# A minibinder against a Chloroflexota substrate-binding protein

The starting design is a helical, 94-residue minibinder that lays its first helix and two loops against a BMP family ABC transporter substrate-binding protein from a Chloroflexota bacterium.

Target: MARVGMEGWWALLLLMAGLMAACGEPGAAPDSAKTHVCIATNADGLASHTFNQLAITGARGAGAQVQIVASHATSDYLSSLQRCATAHPDLVIAISPDMATAVWRAAQLHQTQRFALVDATPIDDNGQPVDLGNVADLLFKQQEPAYLVGALAGLMEKEKVGNASHNVLGILGANHGPAVDPYIAGFIAGARSTDPGVIVKLTYSDSQDPAFCKQLGITQISGGADIVFEVTGRCASGYIDAAYDASVYAIGSNNDEAFVSPAVITSALKRVDHVVGLTVQRLEAGQFRGGQQIFSVQEDATGFTMPSSIVPQDVINQVLDIRVKIRNGVIVPPDTIPPGV

Starting design: MFSEKEREDLFHYFARIVVEDRSDAGDPREPVSEETFERGVRELTRALRSNEKLRGISEERIERLSRELLRLYREHGGDLLSEEFKREFEELLR

Modelled complex:
């Protein structure tokens, strides 16, 4: 059935009240008709490297016509999602855990609309995860990219690259939980796989204040840490600043954080653009489904950014070999932190 | 002007302002009104004035720098990590 890609969809619905048997022909037109994707952003903005911009890039890269509804505060999220849904796109995309409750509410109000939620599962008003038949939860095995950058850190310590000579790694996590702990678990395992004698100093921050996290970094570095890994939010820049001030190294998480500081030598990466592109392709192939979809190195959805020139090519090549072993199932990064850390 | 290290530090300071502070919340690839652009210049000027490496520079000169940096940033679609943006950023600070 040819699609009518127009704003008058509500008018067509009213007309179809008298012709309900006429709709439902299979197949999409093969010509210039594009999948319509509406992206309701979270409030993180549209700068490069944000998940918002990566989602836009991924949808456009898959050939979709992209409508953007930008949110500027959490209070905008439900209205942004509903504005997308009233345009009747093939897919509404929402971004990150802070939209999880708004998606839960919007998807119930618009039960025939398909949604995707990047990096989270919908959460009800009681804080409980809920799988909805019209929401694809686009999730990542974050222990995979953490294992890769952990292995990189271990090799740098073992080979005493630059200022990485103390064989001590620092880790700063946000609150305990499933968003953070698998990153930490993967990183520790990766570092120990390439440097069994490495010492790891793990701290959790109870604050999103960059100055607070900087002090935690100073404490770890004074104790010998010379590569630090952050799995935090807004306070990450303070922790990274501690590394910069001490002329040691930092590793980012989620997205490319090289813009934050020269201390950042690589970042554990969730390829949101690739995952969104795959989701559009699956939708076009009639393979959309609700519920959790966990993306991994198998879909090329996790990795690490091209490291700074301080990282020797030999180290990079060994980490790329490890990535192949993860892809082939020879290495299975853990998602639980070992006892005694 | 600025040393190589000072230019690198200012690059990362600028990058944090435009990404993390969200002083310009719009899509950097899209045009903005003159009022929105001028608001961005004022916010960046305030942030740059607080940087100790710029302490000896007049507010007028910091404002001109802010305007040039935001224009450059938007001309490159907000792509802070492209080699062309980095090169032109360096040239503005030489």
């Amino acid at each position: 059935m040819a699609r009518v890609g127009m704003e008058g969809w509500w008018a067509l619905l009213l007309l179809m009240a008298g012709l309900m048997a006429a709709c439902g022909e299979p197949g999409a037109a093969p010509d210039s008709a594009k999948t319509h994707v509406c992206i309701a952003t979270n409030a993180d903005g549209l700068a490069s490297h944000t998940f918002n911009q990566l989602a836009i890039t991924g949808a456009r890269g898959a050939g979709a016509q992209v409508q953007i509804v930008a949110s500027h505060a959490t209070s905008d999220y439900l209205s942004s999602l509903q504005r997308c849904a009233t345009a009747h796109p093939d897919l509404v995309i929402a971004i990150s855990p802070d939209m999880a409750t708004a998606v839960w509410r919007a998807a119930q109000l618009h039960q025939t609309q398909r949604f995707a939620l990047v990096d989270a599962t919908p959460i009800d008003d009681n804080g409980q995860p809920v799988d909805l038949g019209n929401v694809a939860d686009l999730l990542f095995k974050q222990q995979e990219p953490a294992y890769l950058v952990g292995a990189l850190a271990g090799l740098m310590e073992k080979e005493k690259v630059g200022n990485a000579s103390h064989n001590v790694l620092g880790i700063l996590g946000a609150n305990h939980g499933p968003a953070v702990d698998p990153y930490i678990a993967g990183f520790i395992a990766g570092a120990r796989s390439t440097d069994p004698g490495v010492i790891v100093k793990l701290t959790y921050s109870d604050s999103q204040d960059p100055a607070f996290c900087k002090q935690l970094g100073i404490t770890q570095i004074s104790g010998g840490a010379d590569i630090v890994f952050e799995v935090t939010g807004r306070c990450a820049s303070g922790y990274i600043d501690a590394a910069y001030d001490a002329s040691v190294y930092a590793i980012g998480s989620n997205n490319d954080e090289a813009f934050v500081s020269p201390a950042v030598i690589t970042s554990a990466l969730k390829r949101v653009d690739h995952v969104v592109g795959l989701t559009v392709q699956r939708l076009e192939a009639g393979q959309f489904r609700g519920g959790q979809q966990i993306f991994s190195v198998q879909e090329d959805a996790t990795g690490f950014t091209m490291p700074s020139s301080i990282v020797p090519q030999d180290v990079i090549n060994q980490v790329l070999d490890i990535r192949v072993k993860i892809r082939n199932g020879v290495i299975v990064p853990p998602d639980t932190i070992p006892p005694g850390v | 002007m600025f040393s190589e290290k000072e230019r690198e530090d200012l690059f990362h300071y600028f990058a944090r302002i435009v990404v993390e502070d969200r002083s310009d919340a719009g899509d950097p690839r899209e045009p903005v009104s003159e009022e929105t652009f001028e608001r961005g210049v004022r916010e960046l000027t305030r942030a740059l004035r607080s940087n100790e490496k710029l302490r000896g520079i007049s507010e007028e000169r910091i404002e001109r720098l802010s305007r040039e940096l935001l224009r450059l940033y938007r001309e490159h679609g907000g792509d802070l990590l492209s080699e062309e943006f980095k090169r032109e950023f360096e040239e503005l600070l030489r």

Helix 1 of the binder runs across the target's F259–P262 stretch. Its H12 lies along those residues, A15 and V19 meet target F259, R16 forms a salt bridge with target D241, and K5 and D9 hydrogen-bond to target Y244. The following loop rests D27 and P28 on target L46, while a later loop brings G78 to target S48 and L81 to target F259.

All structures and binding outcomes here are computed predictions, not measurements. Each design is made from, and compared with, the best one so far, which I call the template.

## Helix 1 and the loop that follows it

According to the prediction, R22V makes the binder worse at holding the target. Binder R22, just past helix 1, lies against target A43 and hydrogen-bonds to its backbone. Valine has neither that reach nor a side-chain donor, which may be why the variant cannot be placed reliably.

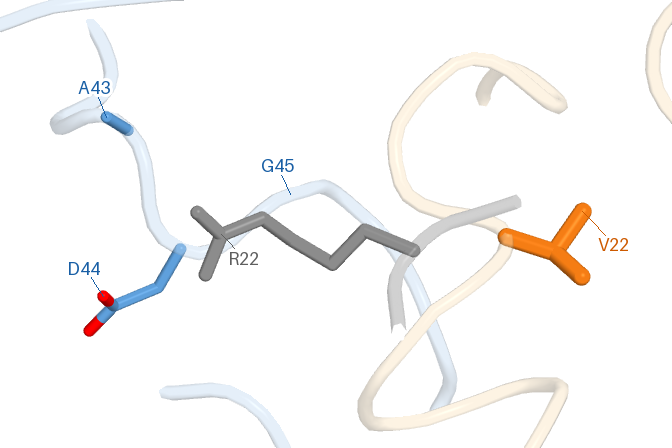
R22V beside target A43, D44 and G45, with the old side chain gray, the new one orange and target residues blue. Each close-up shows one of several predicted models, with close polar atoms joined by dashes; the discussion ignores those that don't recur across predictions.

Against the target, the H12S form is predicted to perform far worse than the template. Binder H12 hydrogen-bonds to the backbone of target F259 and S261 while fitting against the whole F259–P262 stretch. Serine is probably too small to do both jobs, and no convincing complex emerges.

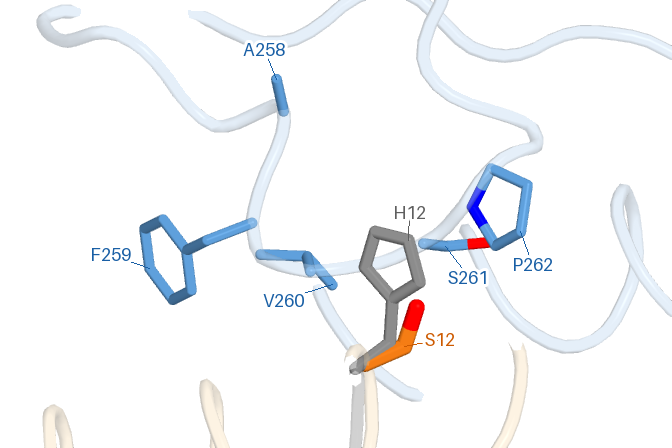
H12S, laid onto the earlier design's pose, with target A258 through P262.

When H12Y, E20W and L81S are introduced together, predicted binding is greatly weakened, leaving no dependable pose. Tyrosine alters the size and bonding geometry of the H12 ring, tryptophan adds bulk where binder E20 only grazes target S237, and serine removes a leucine lying against target H49, D256, A258 and F259. Given H12S, I suspect position 12, but the effects cannot be separated.

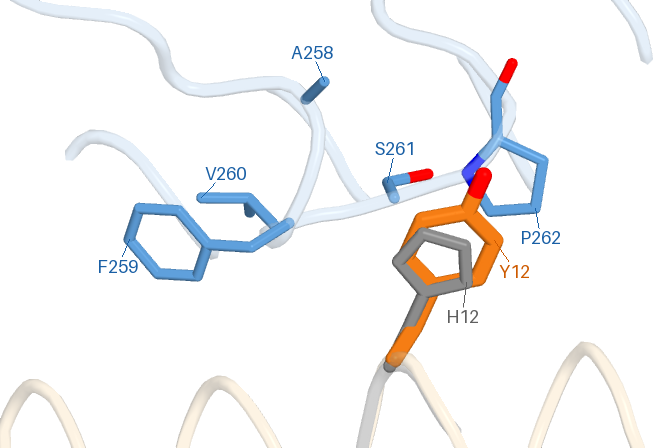
H12Y, laid onto the earlier design's pose, with target A258 through P262.

As far as modelled binding goes, G26M is strongly detrimental. Binder G26 only brushes target L46, so there is little contact to lose, yet the variant has no well-defined placement. Glycine may allow a loop conformation that a larger residue resists.

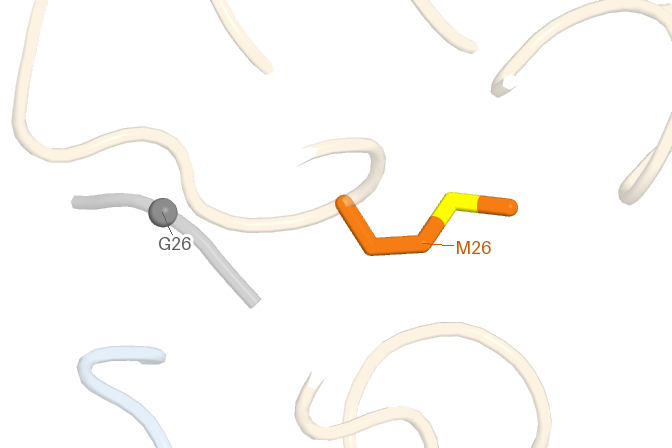
G26M, laid onto the earlier design's pose, with no target residue near enough to draw.

## Around the binder loop facing target S48 and F259

The D79N variant is predicted to be a far worse binder than the template. Binder D79 makes only glancing contact with target S48, and asparagine keeps its shape while removing its charge. The complex nevertheless becomes uncertain, which the contacts do not explain.

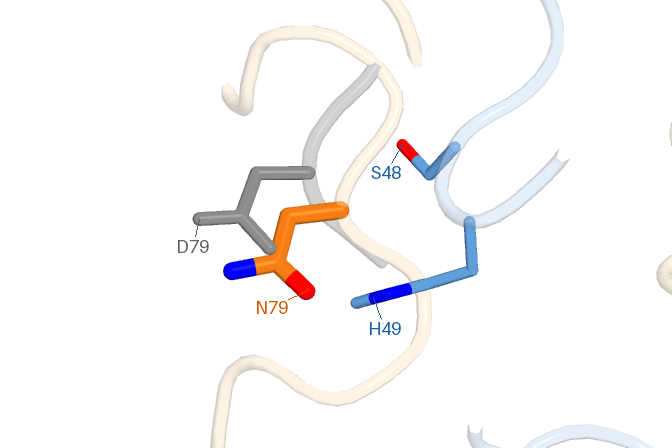
D79N with target S48 and H49.

According to the prediction, L81N makes the binder better at holding the target, and this design becomes the template. Leucine simply rests against target H49, D256, A258 and F259. Asparagine stays against H49 and F259 while hydrogen-bonding to H49, D256 and the backbone of D256 and F259. Binder L80 also settles onto target F259. An amide seems to suit this site because it satisfies polar groups that leucine can only cover.

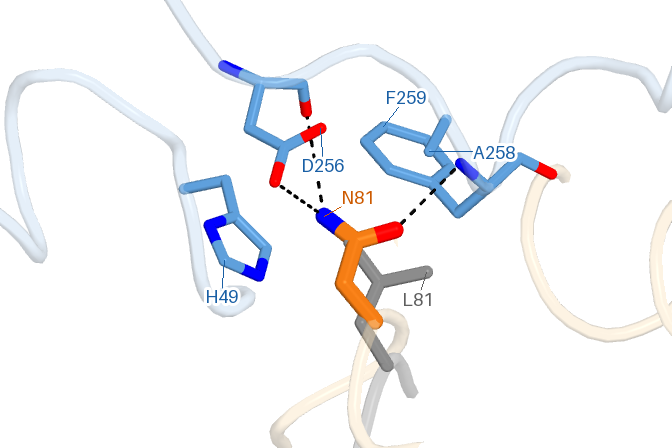
L81N with target H49, D256, A258 and F259.

The F85M form performs far better than the template in the prediction, and it is carried forward. Neither side chain at this helix 4 position makes lasting contact with the target, although binder N81 now nestles against target D256. Flexible methionine might help the nearby loop seat itself, but the contacts hardly account for so large a gain.

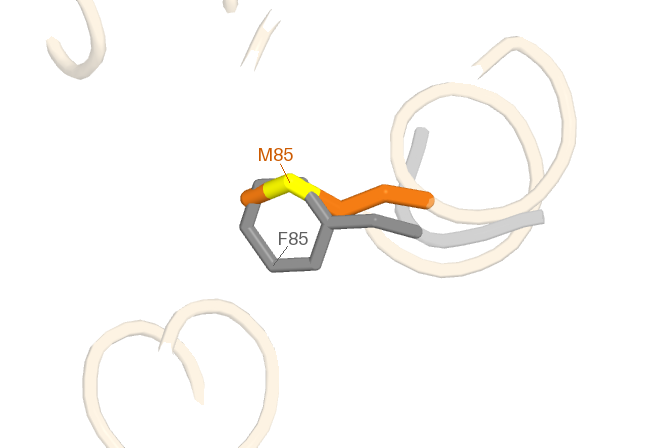
F85M, with no target residue near enough to draw.

## The end of helix 1, its loop and the supporting helices

When V19S, R22P and L69F are introduced, predicted binding improves, and all three join the template. Binder S19 keeps valine's contact with target F259. Proline gives up the contact that binder R22 now makes with target D44, but also removes a positive charge near target R234. Position 69, in binder helix 3, has no persistent target contact before or after.

The pose shifts, so binder R29 leans on target Q53 and binder G78 gains a backbone-to-backbone hydrogen bond with target S48, while binder N81 loses target H49. Charge relief is a tempting explanation, but R22V also removed that charge and fared worse in the earlier template. No single change can take the credit.

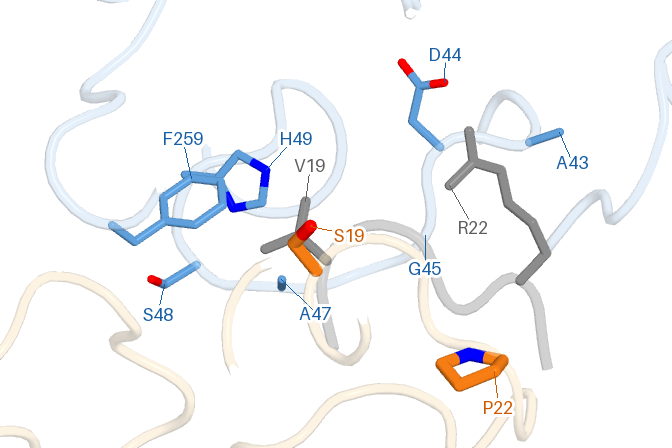
V19S and R22P with target A43–G45, A47–H49 and F259.

For predicted binding, S23D is strongly detrimental. Binder S23 has no regular partner on the target, and the aspartate variant finds no reliable pose. The change puts a second acid beside binder D24, but no lost serine contact explains the result.

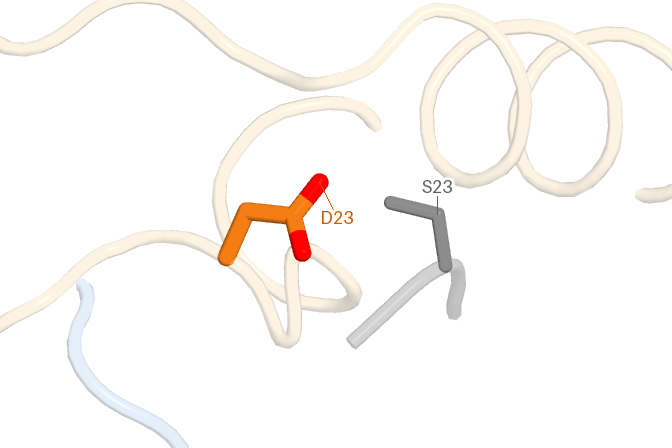
S23D, laid onto the earlier design's pose, with no target residue near enough to draw.

The D27V variant is expected to be a worse binder than the template. By now, binder D27 hydrogen-bonds to target Q53 and forms a salt bridge with target R60. Valine can do neither and, in a shifted pose, merely grazes target L12. Binder P28 also leaves target L46, and binder R29 leaves target Q53 and T57, suggesting that the aspartate helps position the loop.

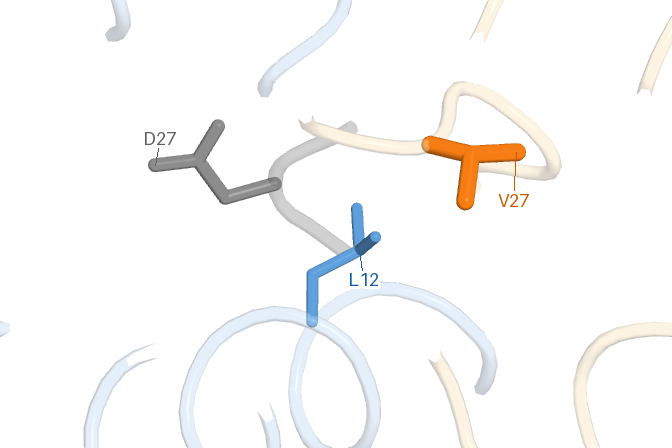
D27V with target L12, the old binder laid onto the new pose.

According to the prediction, S23D, D24I and R64E together make the binder no better or worse at holding the target, so the template stays. Isoleucine loses binder D24's hydrogen bond and packing with target H72, but the new D23 hydrogen-bonds to that histidine instead. Binder D27 trades target Q53 and R60 for L46, while binder S19 bonds to target H49 and binder P22 meets target G45. Position 64, in binder helix 3, engages the target in neither form. The gains and losses plausibly cancel.

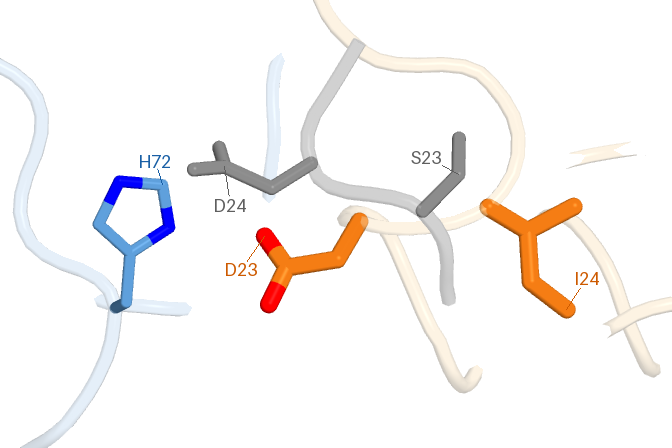
S23D and D24I with target H72.

The R42E form is modelled to perform on a par with the template and is not kept. Neither residue at this helix 2 position holds a contact with the target, which probably explains why reversing the charge matters so little.

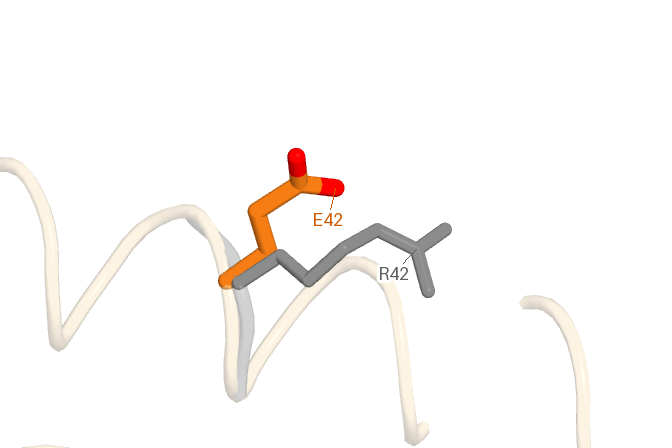
R42E, with no target residue near enough to draw.

When S19D is introduced, computed binding is greatly weakened, and the pose becomes unreliable. Both valine and serine at binder position 19 sit against target F259. A carboxylate is costly to strip of water, so I infer that this spot beside an aromatic ring accepts small neutral groups much more readily than a negative charge.

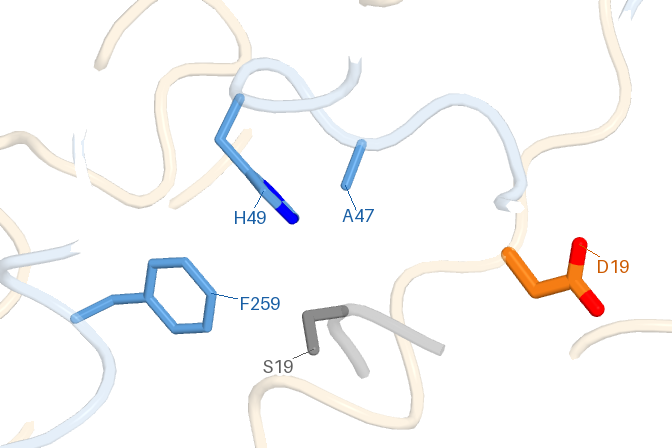
S19D, laid onto the earlier design's pose, with target A47, H49 and F259.

As far as predicted binding goes, combining S23D, R42E and R64E is neutral, and the template is unchanged. Binder D23 only skims target H72, and neither glutamate finds a target partner. Binder D24 is still present, so adjacent acids alone cannot explain the earlier S23D result. Both designs that tolerate S23D include R64E, but the contacts do not show how it might compensate.

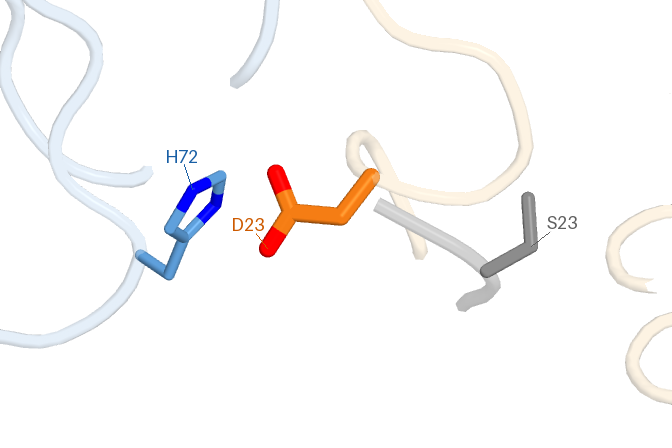
S23D with target H72, the old binder laid onto the new pose.

## The contacts at target Y244, L46 and S48

The variant carrying D9W, G26V and D79L is predicted to be a far worse binder than the template. Binder D9 lies against target Y244 and hydrogen-bonds to it, whereas tryptophan scarcely reaches it. Binder V26 gains contact with target A47, and binder L79, like the aspartate, just brushes target S48. Binder D27 moves onto target L46 and loses its salt bridge to target R60, while binder P28 and R29 lose target L46 and T57, respectively. Positions 26 and 79 were each sensitive on their own, so the loss cannot be pinned on tryptophan.

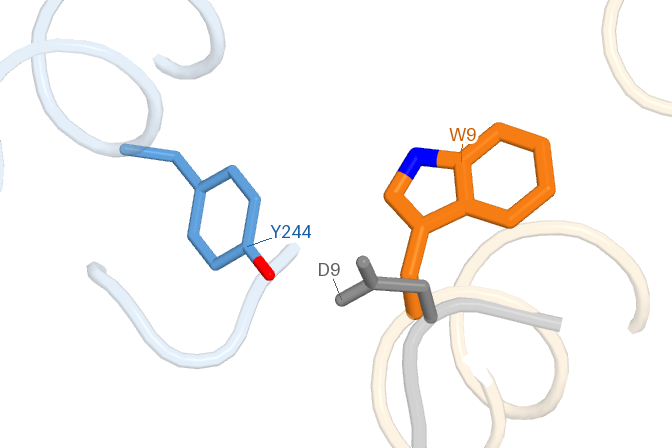
D9W with target Y244.

## The whole interface

The best design carries V19S, R22P, L69F, L81N and F85M. It is predicted to bind far better than the start, with a confidently modelled interface.

Final design: MFSEKEREDLFHYFARIVSEDPSDAGDPREPVSEETFERGVRELTRALRSNEKLRGISEERIERLSREFLRLYREHGGDLNSEEMKREFEELLR

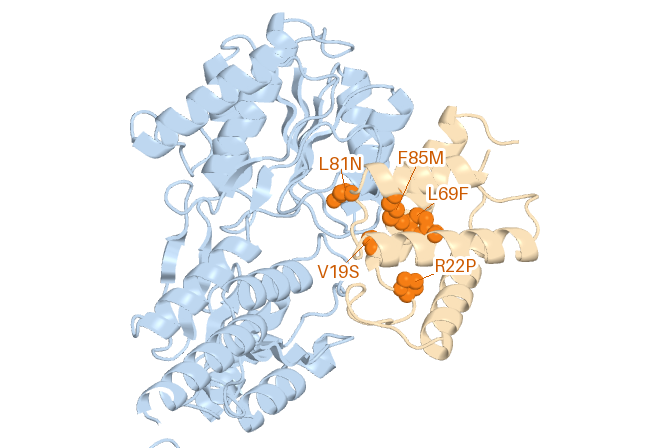
The final complex, with the target pale blue, the binder pale orange and side chains that differ from the start as orange spheres.

The predictions favor a binder that surrounds target F259 and hydrogen-bonds to the backbone around it. On the binder, that means histidine at 12, small neutral residues at 15 and 19, leucine at 80 and asparagine at 81, with methionine at 85 apparently helping indirectly. Binder K5 and D9 at target Y244, and binder R16 at target D241, extend this surface, though none was changed alone.

The loops favor mostly polar pairings: binder D24 with target H72, binder D27 with target Q53 and R60, binder R29 with target T57, binder E30 with target R60, and the backbone of binder G78 with target S48. Binder P28 adds a nonpolar contact with target L46.

On the binder, the predictions argue against shrinking H12, placing an acid at 19, putting valine at 27 or introducing S23D alone. They also favor keeping G26 and D79, even though both hardly touch the target.